# Mutating a nanobody against an NTF2 fold immunity protein

The target, an NTF2 fold immunity protein from Bacteroidota: MSKKETLVNPNPEIDGYISNAETAIKIAEAVWLPIYGEGIYNKKPFKAELKDSIWVVEGTVSPDKLGGAPYLRIQKKDGKILEVTHFQ

The starting nanobody, numbered sequentially like the target: QVQLVESGGGLVQAGDSLRLSCAASGRTFTILELGWFRQAPGKERERVASILTFSGKTDYADSVKGRFTISRDNAKRTLYLQMNTLKPEDTAVYYCAALDPRLWQYWGQGTQVTVSS

Co-folded model of the target and the binder:
Amino acid sequence: MSKKETLVNPNPEIDGYISNAETAIKIAEAVWLPIYGEGIYNKKPFKAELKDSIWVVEGTVSPDKLGGAPYLRIQKKDGKILEVTHFQ
Amino acid sequence: QVQLVESGGGLVQAGDSLRLSCAASGRTFTILELGWFRQAPGKERERVASILTFSGKTDYADSVKGRFTISRDNAKRTLYLQMNTLKPEDTAVYYCAALDPRLWQYWGQGTQVTVSS
């Protein structure tokens, strides 16, 4: 991977509109916040993995917290939200 | 808002049993999960036991499996922790916790459990 990774995405038709993990995480936060409120931030850090052109974004289950991690699947190409949940 | 109040702590001898209670009051929100945590001096707070409210599925820290039992009484809005065969390493402040659908975690003020050898 190039060390000149930027937020600029000049070829979204080729690279998809959700071109990096940071963008996927920002979208996940925007989706989760109206659903769960600021309590979502008790489940940081958030991380994103790209699997088969789908961003899987999830939070963290902490040893001193109840509940599962928030979870979102979003298509890299066009941002279609495929799944929103939190696991226990 | 949900308020949680623990009771039942105290000083006991190794091998004794103790039952903690946690009374819930305030708004009648849906609660997804309830649990007991503990914090010994100089250590981080750790989960002891938890229960999913809809399924009743329980989970326990390895250090307490077979000795502690979490349960609840929905009519009394009370969570319990039965602690059997207590050991000096169980000495801690015990906290009740609740998780709501907005992922807010509410805490009680804690109750001290001291197990002398």

All structures and binding outcomes here were predicted, and none was measured.

Round 1. W104Q, in CDR3, scored above the starting design and became the baseline. With Trp104 the nanobody had no reliable pose, whereas Gln104 sat lightly against the target's Gly39 and Asn42. A smaller, polar side chain may fit this helical edge more easily.

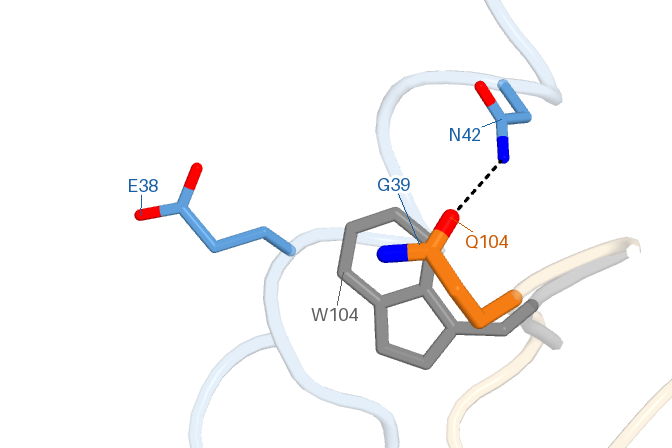
W104Q beside target Glu38, Gly39 and Asn42, with the old side chain gray, the new one orange and target residues blue. Each close-up shows one of several predicted models, with close polar atoms joined by dashes; the text goes by what most predictions agree on, which may be fewer bonds.

Round 2. E33H+L103Y lowered predicted affinity and was dropped. Glu33 in CDR1 had rested on target Leu66 and hydrogen-bonded to Gln88 and the Gly67 backbone. Leu103 in CDR3 had nestled among target Tyr36, Gly39, Ile40 and His86. The variant could not be placed confidently, and either mutation might have been responsible.

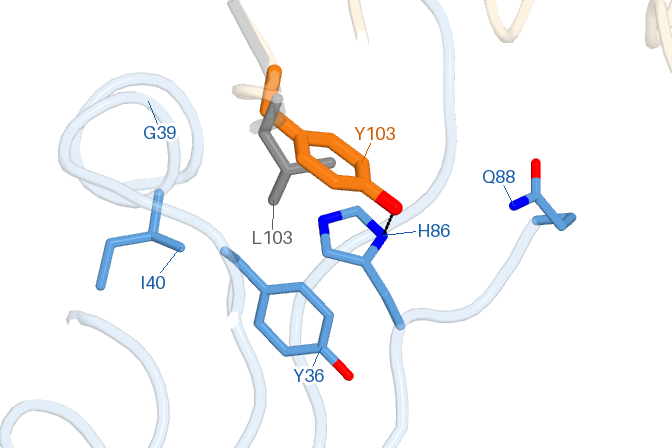
L103Y with target Tyr36, Gly39, Ile40, His86 and Gln88.

Round 3. L99D+R102K, both in CDR3, scored below the baseline and left the pose uncertain. Leu99 had lain against target Leu66, while Arg102 had leaned on target Tyr36 and hydrogen-bonded to the Pro34 backbone. Aspartate is probably a poor neighbor for leucine, and lysine lacks arginine's flat, hydrogen-bonding guanidinium group.

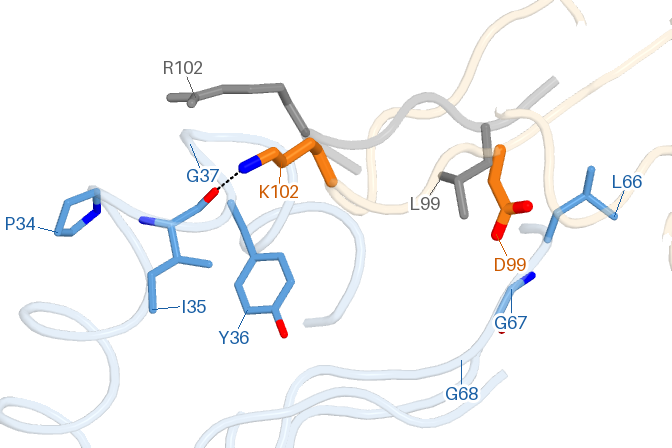
L99D+R102K with target Pro34 to Gly37 and Leu66 to Gly68.

Round 4. With L32E+L103F, predicted affinity rose sharply, and both were kept. Phe103 retained leucine's contacts, including a backbone hydrogen bond to target Asn42, and also reached target Lys43, Ala69 and Pro70. The binder's Arg102 gained a bond to the target's Tyr36 backbone, while Glu32 in CDR1 only grazed target His86 and Gln88. Fuller filling of the pocket is a plausible explanation, though the mutations were not separated.

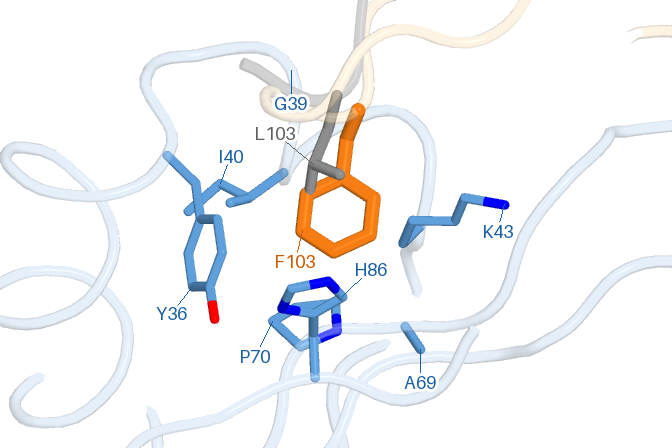
L103F among target Tyr36, Gly39, Ile40, Lys43, Ala69, Pro70 and His86.

Round 5. Q104A scored below the baseline. Alanine still brushed target Asn42 but no longer Gly39, and the binder's Ala97 settled against target Leu66. These small shifts do not explain the drop, but shrinking position 104 further did not help.

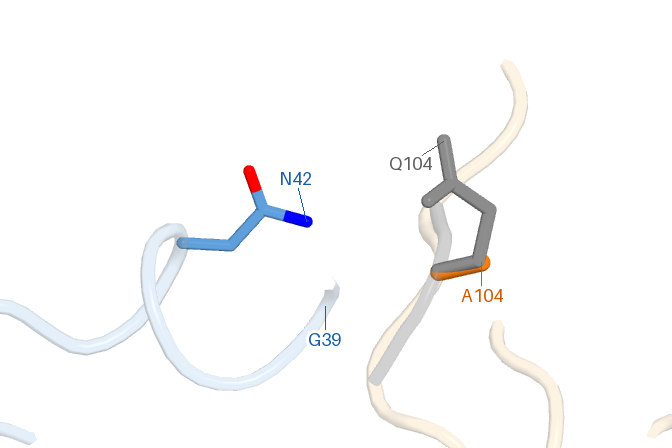
Q104A beside target Gly39 and Asn42.

Round 6. E32T+E33F sent predicted affinity far down, and no dependable pose remained. Glu32 had been a marginal contact, but Glu33 had touched target Leu66 and hydrogen-bonded to the Gly67 backbone. A phenyl ring cannot make that bond, which may account for part of the loss.

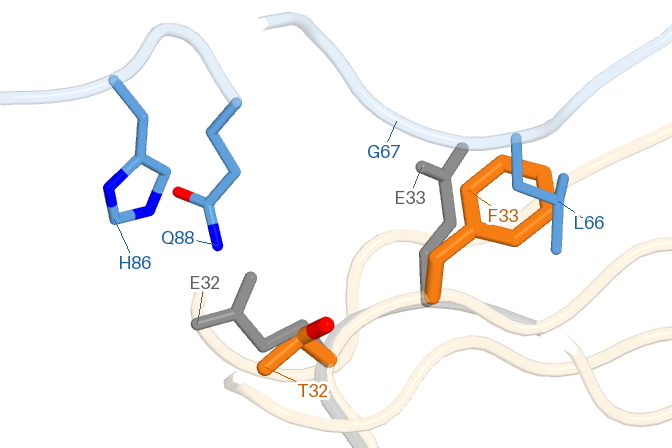
E32T+E33F laid onto the baseline's pose, with target Leu66, Gly67, His86 and Gln88.

Round 7. Predicted affinity fell with R102K+F103W. Trp103 reproduced phenylalanine's contacts, but Lys102 only skimmed the target, losing arginine's packing on Tyr36 and its bonds to the Ile35 and Tyr36 backbone. A new backbone bond from framework Arg47 to target Pro63 did not compensate. The contacts point to lysine as the likelier cause.

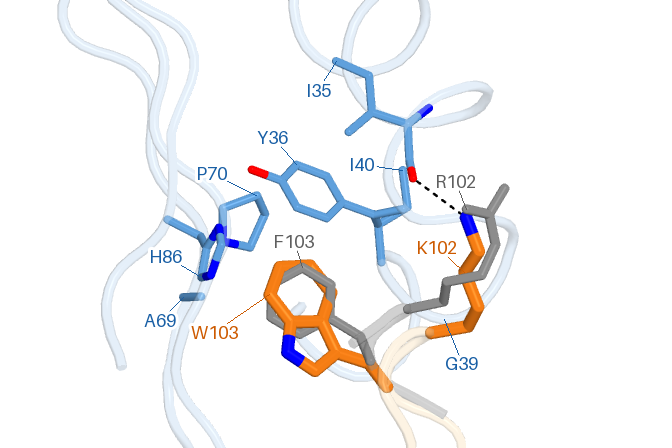
R102K+F103W with target Ile35, Tyr36, Gly39, Ile40, Ala69, Pro70 and His86.

Round 8. F103L+Q105F scored far below the baseline and had no trustworthy pose. Gln105 in CDR3 had lain along target Lys65 and Leu66, hydrogen-bonding to the latter's backbone. Replacing its polar side chain while shrinking residue 103 may have loosened both contact sites at once.

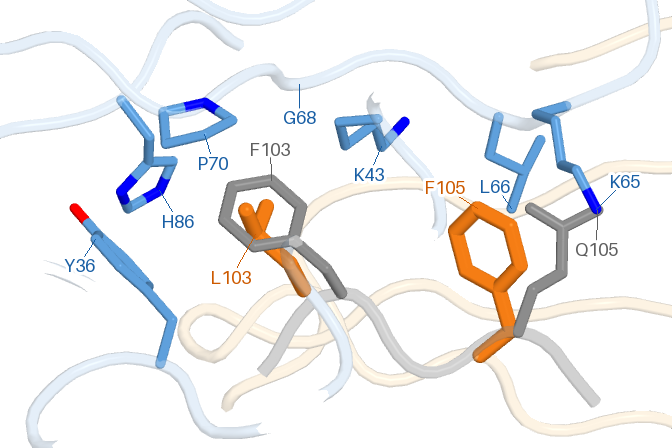
F103L+Q105F with target Tyr36, Lys43, Lys65, Leu66, Gly68, Pro70 and His86.

Round 9. L99F left predicted affinity essentially unchanged and was not kept. The ring extended leucine's contact with target Leu66 to Lys43 and Gly67. The binder's Glu32 and Ala97 also gained packing, but Arg102 lost its bond to target Ile35. More contact did not in itself raise the score.

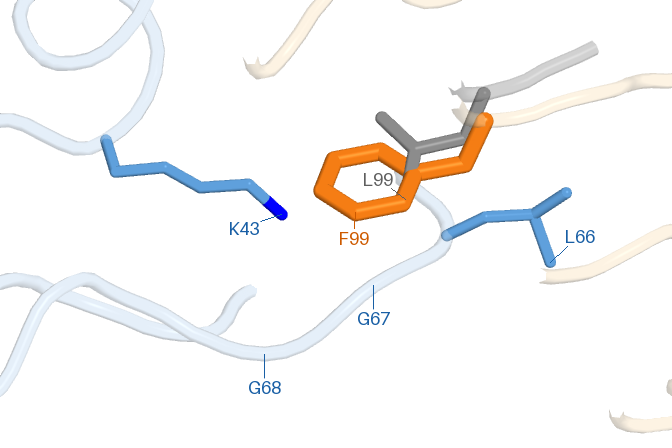
L99F with target Lys43, Leu66, Gly67 and Gly68.

Round 10. F103G caused a steep fall in predicted affinity, and the pose became unreliable. This single mutation removed the ring seated between the target's Tyr36, Ile40, Pro70 and His86. Glycine would leave that largely nonpolar pocket empty and make CDR3 more flexible, suggesting that Phe103 was an anchor.

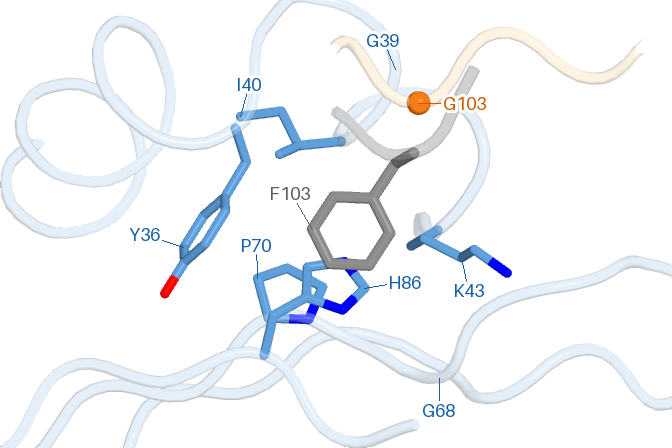
F103G with target Tyr36, Gly39, Ile40, Lys43, Gly68, Pro70 and His86.

Round 11. G35K+S50R scored far below the baseline, with no convincing placement. The binder's Gly35 in CDR1 and Ser50 in CDR2 had both just reached target Leu66. Long, positively charged side chains probably crowded the space that this leucine occupied.

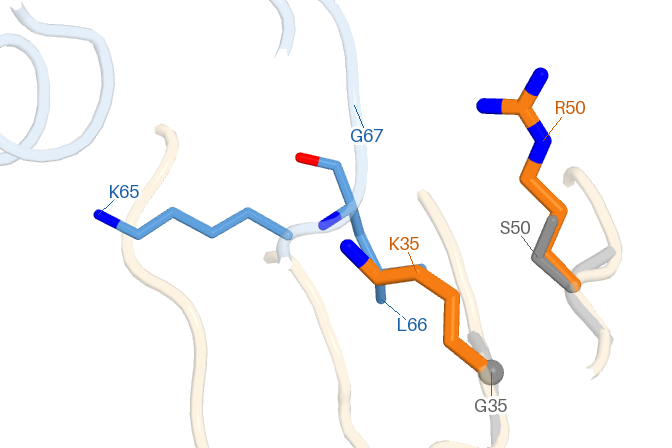
G35K+S50R laid onto the baseline's pose, with target Lys65, Leu66 and Gly67.

Round 12. For Q104K+Q105N, predicted affinity fell a long way. Lys104 made no lasting contact, and the shorter Asn105 held target Leu66 but lost Lys65. The binder's Arg102 lost its bond to target Tyr36, and Phe103 lost target Asn42 and Ala69. Although the binder's Arg45 and Ala97 gained contacts, CDR3 seemed less well seated.

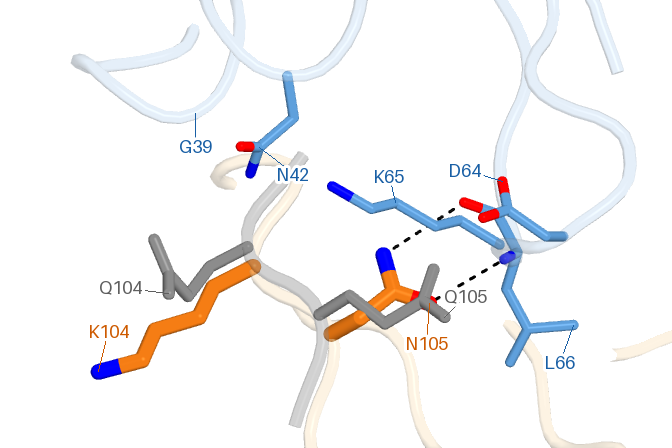
Q104K+Q105N with target Gly39, Asn42, Asp64, Lys65 and Leu66.

Round 13. L99H+P101W scored far above the baseline and replaced it. His99 packed against target Leu66 and Gly67, adding hydrogen bonds to Lys43 and the Leu66 backbone that neither leucine nor phenylalanine had made. Also in CDR3, Trp101 lay against target Ile35 and Tyr36, where proline had only brushed Tyr36. Polar bonding and a broader nonpolar surface may both have contributed.

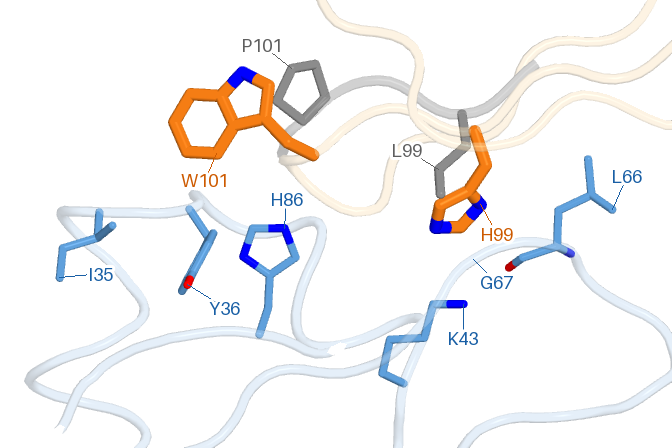
L99H+P101W with target Ile35, Tyr36, Lys43, Leu66, Gly67 and His86.

Round 14. H99L+F103L reduced predicted affinity. Leu99 gave up histidine's hydrogen bonds and touched only target Leu66. Leu103 stayed in the pocket but fell short of target Ile40, Lys43 and Ala69, and the binder's Trp101 slipped off target Tyr36. This supported the two rings as a pair without apportioning the credit.

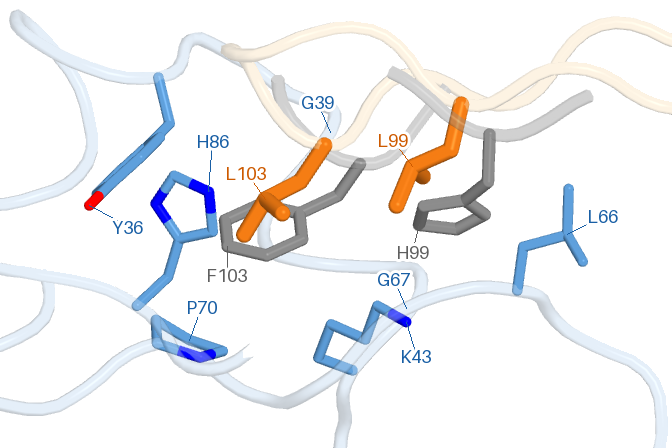
H99L+F103L with target Tyr36, Gly39, Lys43, Leu66, Gly67, Pro70 and His86.

Round 15. E32H+R102A scored far below the baseline, in which Glu32 had come to hydrogen-bond with target His86. His32 merely grazed target Gln88, and Ala102 lost arginine's bonds to the target's Ile35 and Tyr36 backbone. The binder's Trp101 also left Tyr36, while Gln105 gained a bond to target Asp64. Losing polar attachments in both loops probably outweighed that gain.

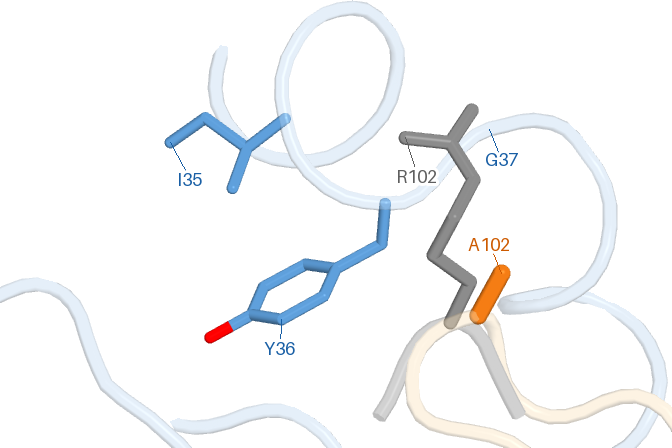
R102A with target Ile35, Tyr36 and Gly37.

Round 16. F54S+Q105Y raised predicted affinity and was carried forward. In CDR2, Phe54 had made no stable contact, whereas Ser54 hydrogen-bonded to target Gln88. Tyr105 preserved the bond to the target's Leu66 backbone, added one to Lys43 and packed against Asn42, Lys65 and Leu66. Elsewhere, the binder's Arg47 gained a bond to target Pro63, while Phe37 lost target Asp64 and His99 lost its Leu66 backbone bond. Either new hydroxyl group could have helped.

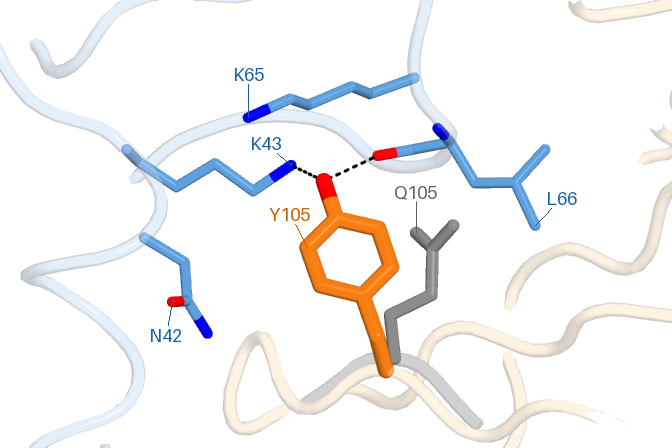
Q105Y with target Asn42, Lys43, Lys65 and Leu66.

The best design combined L32E+F54S+L99H+P101W+L103F+W104Q+Q105Y, scored far above the start and had a confidently predicted interface: QVQLVESGGGLVQAGDSLRLSCAASGRTFTIEELGWFRQAPGKERERVASILTSSGKTDYADSVKGRFTISRDNAKRTLYLQMNTLKPEDTAVYYCAAHDWRFQYYWGQGTQVTVSS

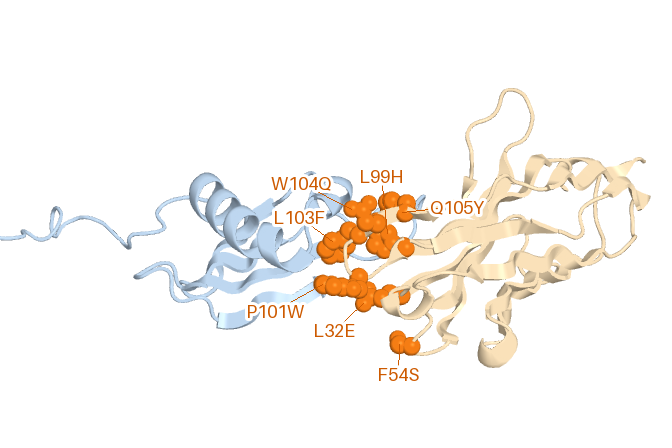
The final complex, with the target pale blue, the binder pale orange and side chains that differ from the start as orange spheres.

The predictions favor an interface carried mainly by CDR3. Phe103 fills the target pocket around Tyr36, Ile40, Pro70 and His86, and Arg102 bonds to the target's Ile35 and Tyr36 backbone, with Trp101 packed alongside. Near target Lys43 and Leu66, the favored side chains are rings that can also hydrogen-bond, as His99 and Tyr105 do. Glutamine is preferred at binder position 104, while Glu32, Glu33 and Ser54 supply polar partners for target His86, Gly67 and Gln88, respectively.

The same predictions argue against emptying the pocket at binder position 103, replacing Arg102 or Glu33, and putting long, charged side chains at binder positions 35 and 50 beside target Leu66. Only the first of these was tested by a single mutation, so the others are less certain.